The target was a family 2 glycosyl transferase from Pectobacteriaceae.

Target sequence: MKIEVLISTMNEGLKNINLVNYWDYLIIHQVTDNKNVEYQLFYESVLASTNVRYIQMDAVGLSISRNKALENSVGDFLWIMDDDVIIHDDAFKRICELIEKNCNYDVFVLNHSDDVNIKKTNKKYREHNMFSSASISSIDILMNRKLVESGIRFDRRFGLGTTLPSGEEYIFITDALKKNFCVLQTDLVVSYHPPFSSGLDFFSSENKIAAKVEMFKRIFGFKGRLLAIAFFIKKFPKYAFSGSFNRVFKVVLKRALFRYP

Starting nanobody binder, numbered sequentially along the chain: EVQLLESGGGEVQPGGSLRLSCAASGFTVSDYNMSWYRQAPGKQREWVSVILSDGKTLYAESVKGRFTISRDNAKNTLYLQMSSLRAEDTAVYYCVRHDHSPYSGRRRGIWYWGQGTLVTVKP

Folding the sequences together gives this model.
């Protein structure tokens, strides 16, 4: 069984990658600073191995990078990953056992932590649905390659580096659910992610707000408009106290309630 | 059995110098690309320098001109000479053997990390 870790990175982020033994890796490197030759030398000197592959690209956008990885992947199972995540030394064995014991699932939702000593969560093993999958983080997605073979890809309109900078993972998983793939929540903590992340809020720009509205519309169609409104009503305390109310109101009004060209 | 043992860390004033050592056993240092990495409290590990099996060296931009990686093949030891030290150089420094060796082609890539040695640059 071949499990391939698909790492997306940009520019100097290549130098942050920490590789762990026993994995096959595919690194997709978005280069926008014209240092292609310098990065190729670094890869060859520091990262290259018989189990590591590396592709540079000049297109921008996290979803485009991940789709490049999916299209060039060769593993039986594929693990979505960022350049700032450290995989636990025992993860390979634990993941192999997980897959063998749960052969009727197509996607496994792993977990990460900001504490290297945490090995499990209190989450129950359960099958995800169209609503529960909203909580899934991209670096926790371990998928059977049959998803890629079915044509499932990240929606290029969404994700970091686009005008709709979030929601790509929920769309990806719900597209899989719509094709009747089975998604299992696990309790395994197999990776460490630093405690600070760029994805901490959904309201600090019009693009972030638009991404949430458009995500719900993309997943649920007409009903998505109502779900987007409900989401922002529920989250009112988070953005009202930061002074973002007018921005949220304007964007939600335009995108969820009115149909402007 | 591959082993990497770092030493030479300690406290130093800004502008000072330290030399880190990494004694290697179970393999020949010159057969592999060898690196130094560092990790400051609350930050992820970052690459510092590499010496290739052919003797070429590369440096992170933040240490270029201040740090020198070298090896002594007779002692099977990797070195990092650090000079003009700054507060931001405070970290645990790790010796790393990379998989990129002309002699390792029969096995999957295996990276080996030492236990680390602490360098503290006092403010």
């Amino acid at each position: 069984m071949k499990i391939e870790v698909l790492i997306s990175t940009m520019n100097e982020g290549l130098k942050n990658i920490n590789l762990v033994n026993y994995w096959d890796y595919l690194i997709i490197h978005q280069v926008t600073d014209n240092k292609n030759v310098e990065y190729q030398l670094f890869y060859e000197s520091v990262l290259a191995s018989t189990n590591v592959r590396y592709i540079q690209m000049d297109a921008v956008g996290l979803s485009i990078s991940r789709n490049k990885a999916l299209e060039n992947s060769v593993g039986d199972f594929l693990w979505i990953m960022d350049d700032d995540v450290i995989i636990h030394d025992d993860a390979f064995k634990r993941i192999c056992e997980l897959i063998e014991k749960n052969c009727n699932y197509d996607v496994f939702v792993l977990n990460h932590s900001d504490d290297v000593n945490i090995k499990k969560t209190n989450k129950k093993y359960r099958e995800h649905n169209m609503f529960s999958s909203a909580s899934i983080s991209s670096i926790d997605i371990l998928m059977n390659r049959k998803l890629v073979e079915s044509g499932i890809r990240f929606d290029r309109r969404f994700g970091l580096g686009t005008t709709l900078p979030s929601g790509e993972e929920y769309i990806f998983i719900t597209d899989a659910l719509k094709k009747n793939f089975c998604v299992l929540q696990t309790d395994l903590v197999v990776s460490y992610h630093p405690p600070f992340s760029s994805g901490l809020d959904f309201f600090s720009s019009e693009n972030k707000i638009a991404a949430k509205v458009e995500m719900f519309k993309r997943i649920f169609g007409f009903k998505g408009r109502l779900l987007a409104i409900a989401f922002f009503i529920k989250k009112f305390p988070k953005y009202a106290f930061s002074g973002s109310f007018n921005r949220v109101f304007k964007v939600v009004l335009k995108r969820a309630l009115f149909r402007y060209p | 059995e591959v082993q990497l043992l770092e030493s030479g860390g300690g406290e130093v004033q800004p502008g000072g110098s330290l030399r880190l050592s990494c004694a290697a056993s179970g393999f020949t240092v010159s057969d592999y690309n060898m690196s130094w990495y560092r990790q400051a409290p609350g930050k992820q590990r970052e690459w510092v320098s590499v010496i290739l099996s052919d003797g070429k060296t590369l440096y992170a931009e933040s240490v270029k001109g201040r740090f020198t990686i070298s090896r002594d093949n007779a002692k099977n030891t990797l070195y990092l000479q650090m000079s003009s030290l700054r507060a931001e150089d405070t970290a645990v420094y790790y010796c790393v053997r990379h998989d990129h060796s002309p002699y390792s082609g029969r096995r999957r890539g295996i990276w080996y990390w030492g236990q680390g040695t602490l360098v503290t640059v006092k403010p």

All structures, and every gain, loss or lack of change described here, were computed rather than measured.

## Variant 1

H100K/R108W/I110N was predicted to bind much more weakly than the starting design, which remained the baseline. In the binder's CDR3 loop, His100 had rested against target Ala48, Arg108 had formed a salt bridge with target Asp24, and Ile110 had grazed target Asn21. The variant could not be placed reliably on the target. Tryptophan cannot replace arginine's positive charge, which may have contributed.

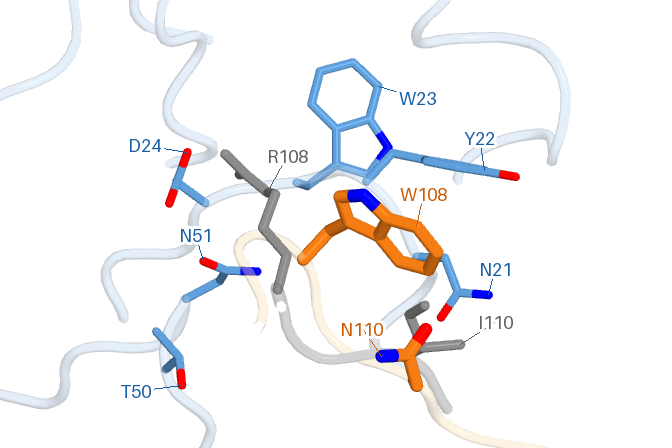
R108W and I110N are shown near target Asn21, Asp24 and Thr50, with old side chains gray, new ones orange and target residues blue. Each close-up shows one of several predicted models, with close polar atoms joined by dashes; the discussion ignores those that don't recur across predictions.

## Variant 2

L52M/L58V/G109D was expected to hurt badly and was discarded. Leu52 and Leu58 of the binder's CDR2 had lain against Ser45 and Leu41, respectively, on a target helix, while Gly109 had skimmed the neighboring target loops. No dependable complex emerged. Shortening residue 58 may have cost hydrophobic contact, and aspartate at 109 may have brought an unpaired charge to the interface.

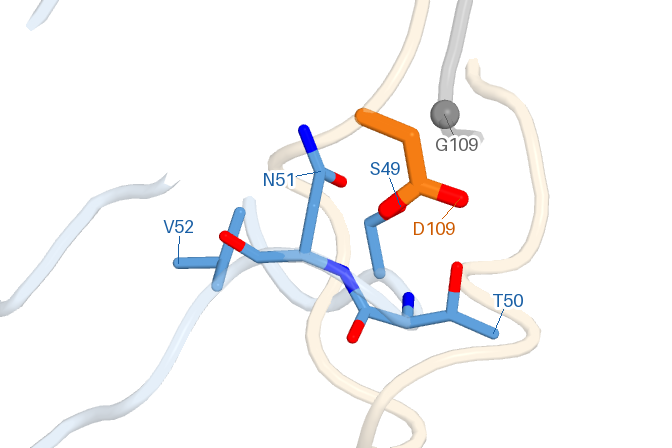
G109D is overlaid on the earlier pose beside target Ser49, Thr50, Asn51 and Val52.

## Variant 3

The pair D99Y/R108L was predicted to be strongly deleterious, so the baseline stood. Binder Asp99 had only brushed target Ser49, whereas Arg108 had paired with target Asp24. The variant's position was uncertain. Removal of the salt bridge was again a plausible cause, although the bulky tyrosine could also have been responsible.

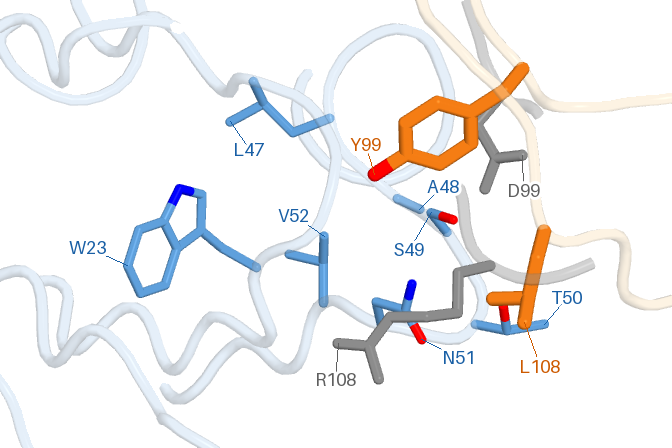
D99Y and R108L appear with target Trp23 and the stretch from Leu47 to Val52.

## Variant 4

With L52I/H100R/S104G, the nanobody was predicted to bind more tightly, and it became the baseline. Ile52 kept leucine's contact with target Ser45 and also reached target Leu41. Arg100 gave up histidine's contact with target Ala48, and position 104 had no lasting partner before or after. Elsewhere, binder Asn33 settled against Ser45, and binder Gln44 gained a hydrogen bond to the backbone of target Asp84. Isoleucine branches closer to the backbone than leucine and may have fitted the helix better, but its effect was not isolated.

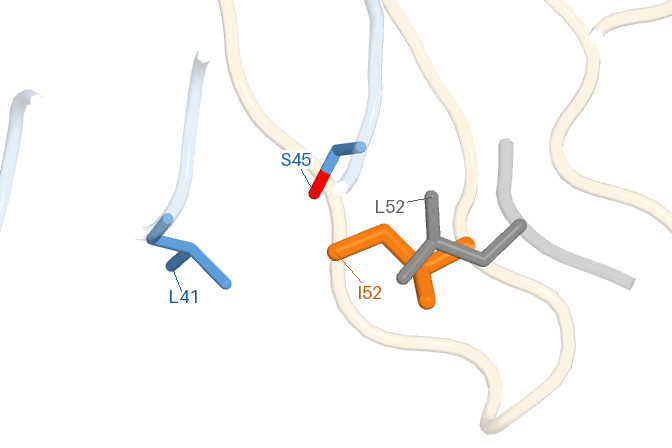
L52I is shown beside target Leu41 and Ser45.

## Variant 5

L58F/G105S was predicted to bind far more weakly and was dropped. Binder Leu58 had leaned on target Leu41, and Gly105 had lightly touched target Thr50. With no trustworthy model of the complex, the cause remained open: a rigid ring may have fitted poorly against Leu41, or serine may have disfavored a loop shape that glycine allowed.

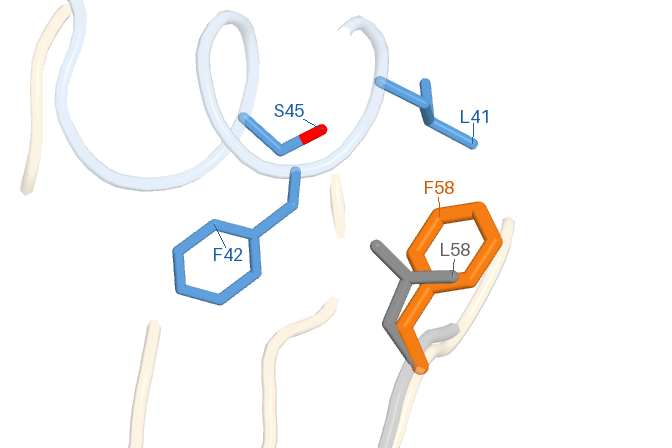
L58F is superimposed on the earlier pose near target Leu41, Phe42 and Ser45.

## Variant 6

P102Y/W111L was predicted to be roughly neutral and was not carried forward. Binder Pro102 had sat against target Ala48 and Ser49. Trp111 had packed against target Leu19, Ser49 and Val52, with its backbone hydrogen-bonded to Asn21. Neither replacement held a steady contact. The backbone of binder Tyr59 gained a hydrogen bond to target Lys15, but binder Lys64 brought a like charge near that same lysine. These contacts did not explain why so much lost packing cost so little.

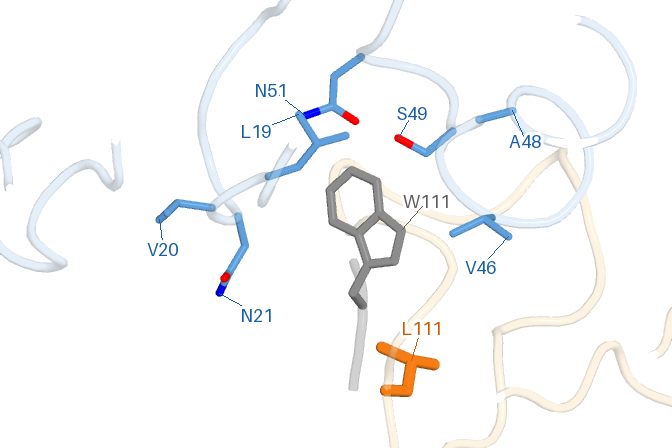
W111L appears among target Leu19, Asn21, Val46 and Ser49.

## Variant 7

Combining S35M/H98Y was expected to hurt greatly, leaving the baseline unchanged. Binder His98 had packed against target Val46 and hydrogen-bonded to its backbone, while Ser35 had only just reached it. No clear binding arrangement was found. Two larger side chains aimed at the same valine may have crowded it, and tyrosine may have been unable to reproduce histidine's hydrogen bond.

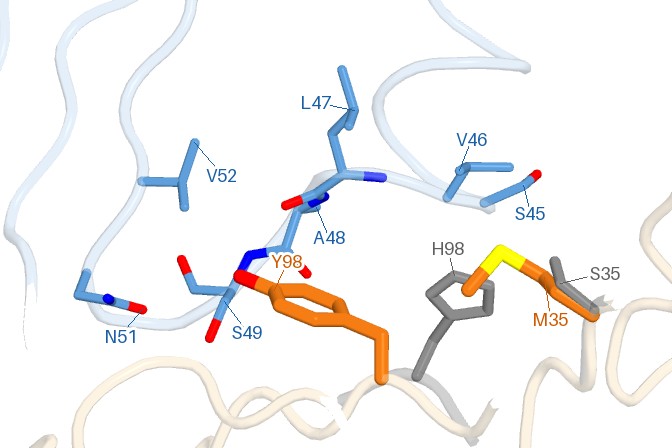
H98Y and S35M are overlaid on the earlier pose around target Ser45, Val46 and Ala48.

## Variant 8

S35I/P102E/I110V was predicted to be highly deleterious and was set aside. Binder Ser35 and Ile110 had made glancing contacts with target Val46 and Asn21, respectively, and Pro102 had rested on target Ala48 and Ser49. The new contacts could not be assigned. Exchanging a rigid proline for a flexible, charged glutamate may have unsettled CDR3.

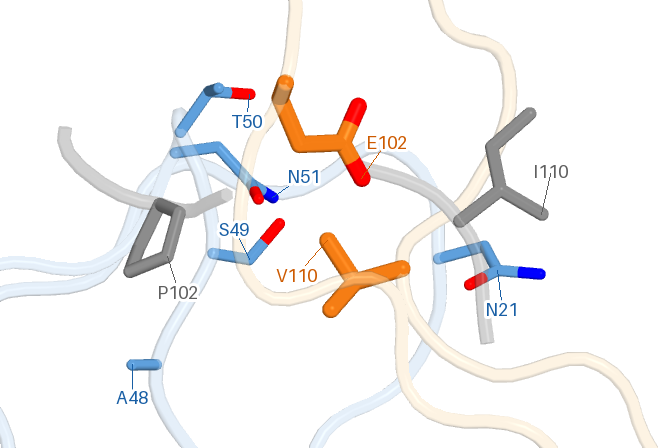
P102E and I110V are laid over the earlier pose near target Asn21, Ala48 and Ser49.

## Variant 9

S101G/Y103F/I110V was expected to help, and all three mutations entered the baseline. Binder positions 101 and 103 had no stable target contact in either form, and Val110 lost isoleucine's faint contact with target Asn21. The gains came nearby, where the backbones of binder Arg108 and Gly109 hydrogen-bonded to target Thr50 and Ser49, respectively. This suggested an indirect effect on the shape of CDR3, for which no single mutation could be credited.

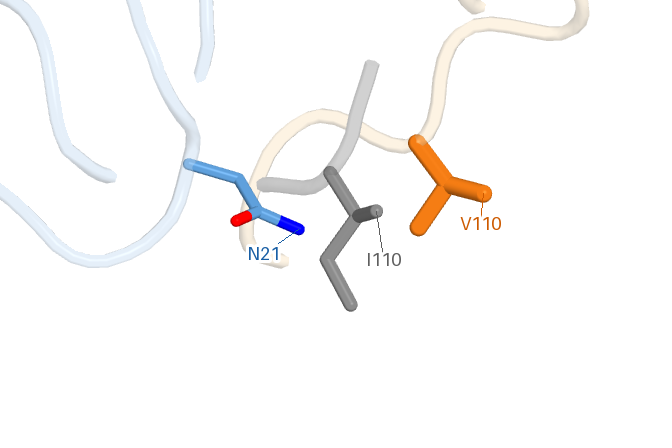
I110V is shown next to target Asn21.

## Variant 10

The S35I/G109P variant was predicted to bind more tightly and replaced the baseline. Ile35 packed against target Val46, which serine had scarcely reached, matching one nonpolar side chain with another. Pro109, lacking an amide hydrogen, traded glycine's backbone hydrogen bond with target Ser49 for packing against target Asn21 and Tyr22. Its ring may also have steadied the loop.

The binder shifted as well. Its framework Gln44 packed against target Asp84, and Arg45 hydrogen-bonded to target Asn18 through backbone and side chain. Binder Leu58 left target Phe42, while binder Glu61 lost both a salt bridge to target Lys35 and an unfavorable approach to target Glu12.

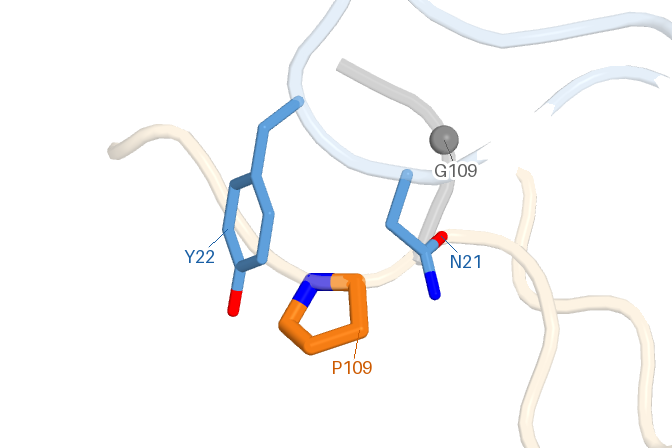
G109P appears beside target Asn21 and Tyr22, with the earlier binder overlaid on the variant's pose.

## Variant 11

F103Y/P109L/W111E was predicted to bind much more weakly and was not kept. In this baseline, binder Trp111 lay against target Leu19, Val20, Asn21 and Leu47, hydrogen-bonding to Asn21 and to the Val46 backbone. Glu111 merely grazed Val46, and its charge probably suited this largely nonpolar patch poorly. Leu109 exchanged proline's contacts for packing against target Ser49 and a backbone hydrogen bond to Asn51, while Tyr103 lost phenylalanine's light contact with target Thr50. The binder moved, and its His98 no longer bonded to the target Ser45 backbone.

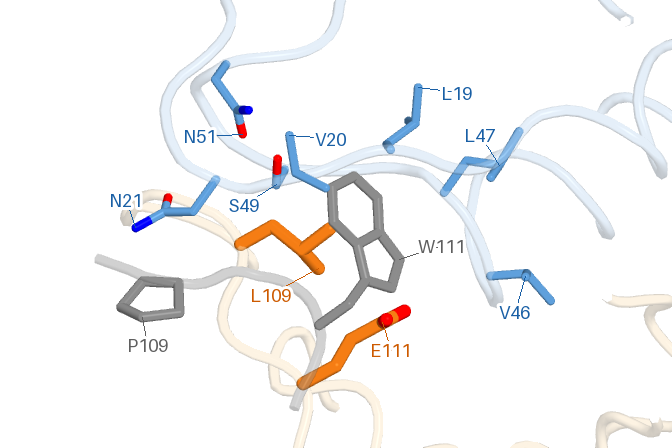
W111E and P109L are shown with target Leu19, Asn21, Val46, Ser49 and Asn51.

## Variant 12

I35V/V50I/R100F was expected to hurt severely, so the baseline was retained. Binder Ile35 and Val50 had both pressed on target Val46, and Arg100 by now contacted target Ala48. Modelling gave no convincing complex. Removing a methyl group at 35 and adding one at 50 may have spoiled the fit around Val46, though the phenylalanine could equally have mattered.

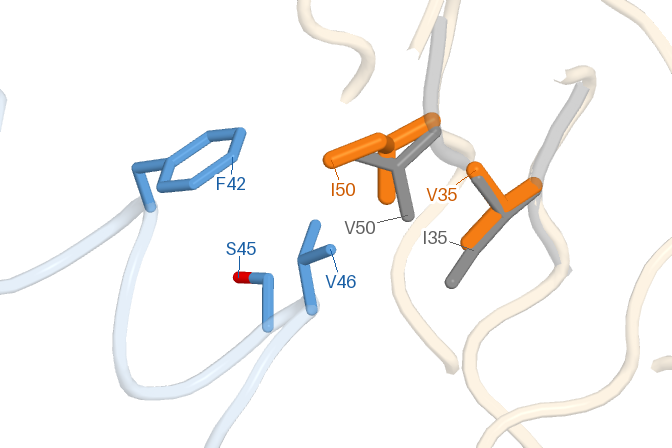
V50I and I35V are superimposed on the earlier pose by target Phe42, Ser45 and Val46.

## Variant 13

The mutations H98Y/R100A/P109L were predicted to be strongly deleterious and were discarded. Binder His98 had packed against target Val46 and hydrogen-bonded to the backbones of Ser45 and Ala48. Arg100 had touched target Ala48, and Pro109 target Asn21 and Tyr22. As in the earlier H98Y variant, no reliable placement emerged, suggesting that histidine's size and bonding geometry mattered, although it was never changed alone.

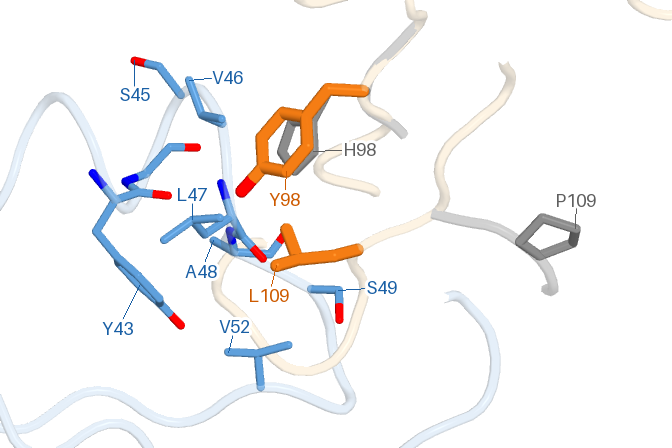
H98Y and P109L are overlaid on the earlier pose along target Tyr43 to Ser49.

## Variant 14

Carrying K56F/W111G, the nanobody was predicted to bind far more weakly, and the baseline stood. Phe56 packed against target Leu41, which lysine had only brushed, but Gly111 kept none of tryptophan's contacts. The binder shifted, bringing its Val110 onto target Leu19 and separating its Arg107 from target Tyr22 and Asp24. The added packing apparently could not offset the missing indole ring and salt bridge.

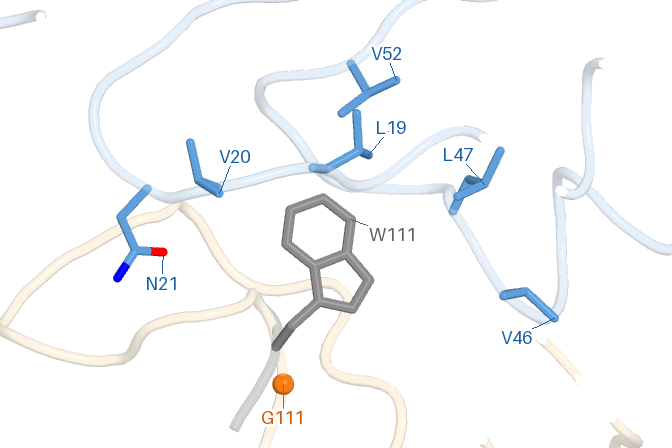
W111G appears among target Leu19, Val20, Asn21, Val46 and Leu47.

## Variant 15

I35S/K56I/P102E was expected to hurt greatly and was dropped. Returning binder position 35 to serine removed its packing against target Val46. Ile56 lost lysine's marginal contact with target Leu41, and Glu102 skimmed target Thr50 as proline had. Binder His98 traded its hydrogen bonds with the target backbone at Ser45 and Ala48 for bonding at Val46, while binder Asp99 engaged target Ser49. Lost nonpolar packing was a plausible cause, but P102E had also appeared in Variant 8 and may have contributed to both outcomes.

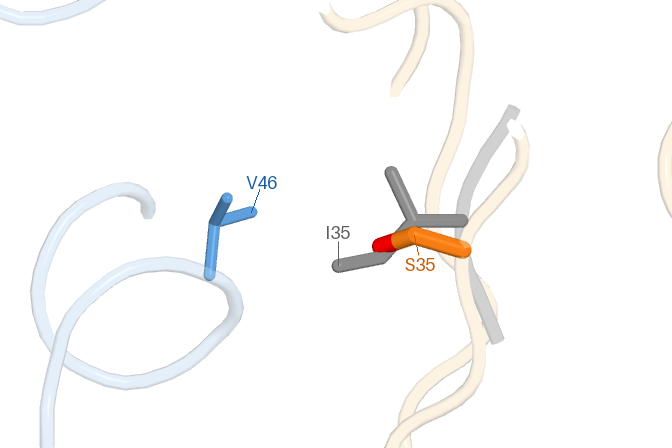
I35S is shown beside target Val46.

## Variant 16

P102D/R107Y/W111L was predicted to be highly deleterious and was not adopted. Binder Arg107 had lain against target Tyr22, hydrogen-bonded to its backbone and formed a salt bridge with Asp24. Trp111 had covered the patch around target Leu19, while Pro102 had hardly touched target Thr50. The variant had no well-defined position. Because Variant 6 had tolerated W111L, losing Arg107 or adding an acid at 102 may have mattered more, although the tryptophan's contacts had since changed.

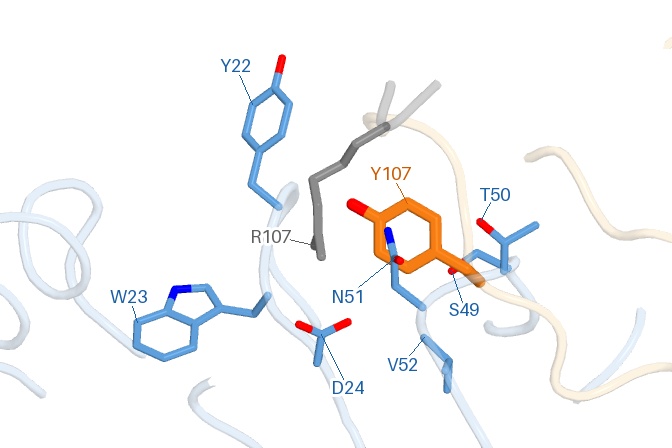
R107Y is laid over the earlier pose near target Tyr22, Trp23 and Asp24.

## What the predictions favored

The best design was Variant 10, which carried S35I/L52I/H100R/S101G/Y103F/S104G/G109P/I110V. It was predicted to bind much more tightly than the start, with a confidently modelled interface.

Final sequence: EVQLLESGGGEVQPGGSLRLSCAASGFTVSDYNMIWYRQAPGKQREWVSVIISDGKTLYAESVKGRFTISRDNAKNTLYLQMSSLRAEDTAVYYCVRHDRGPFGGRRRPVWYWGQGTLVTVKP

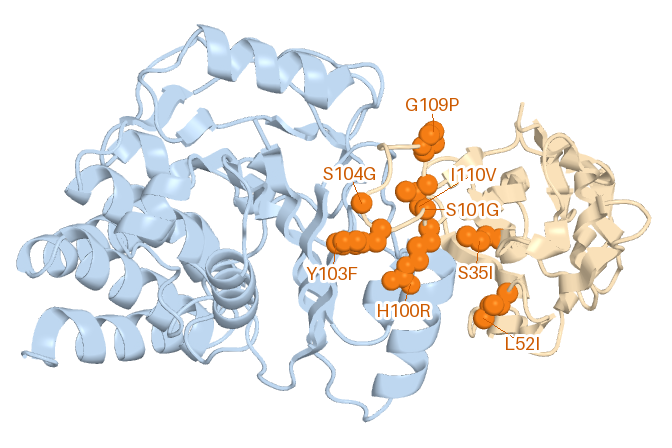
The whole final complex shows the target in pale blue and the binder in pale orange, with side chains that differ from the start as orange spheres.

Along the target helix, the predictions favored closely fitted nonpolar side chains: binder Ile35, Trp47 and Val50 around Val46, Ile52 against Ser45, and Leu58 against Leu41. Compact polar residues, binder Asn33 and His98, bonded to the exposed target backbone, while framework Gln44 and Arg45 added hydrogen bonds at target Asp84 and Asn18.

From target Leu19 to Asp24, they favored a large aromatic residue at binder position 111, proline at 109, a backbone hydrogen bond from 110, and an arginine within reach of Asp24, initially at 108 and finally at 107.

Because mutations always came in groups, the cautions were tentative. The predictions weighed against removing that arginine, putting tyrosine at 98, resizing Leu58, placing acids at 102, 109 or 111, and stripping away the Trp111 side chain once it lay against target Leu19, Val20 and Leu47.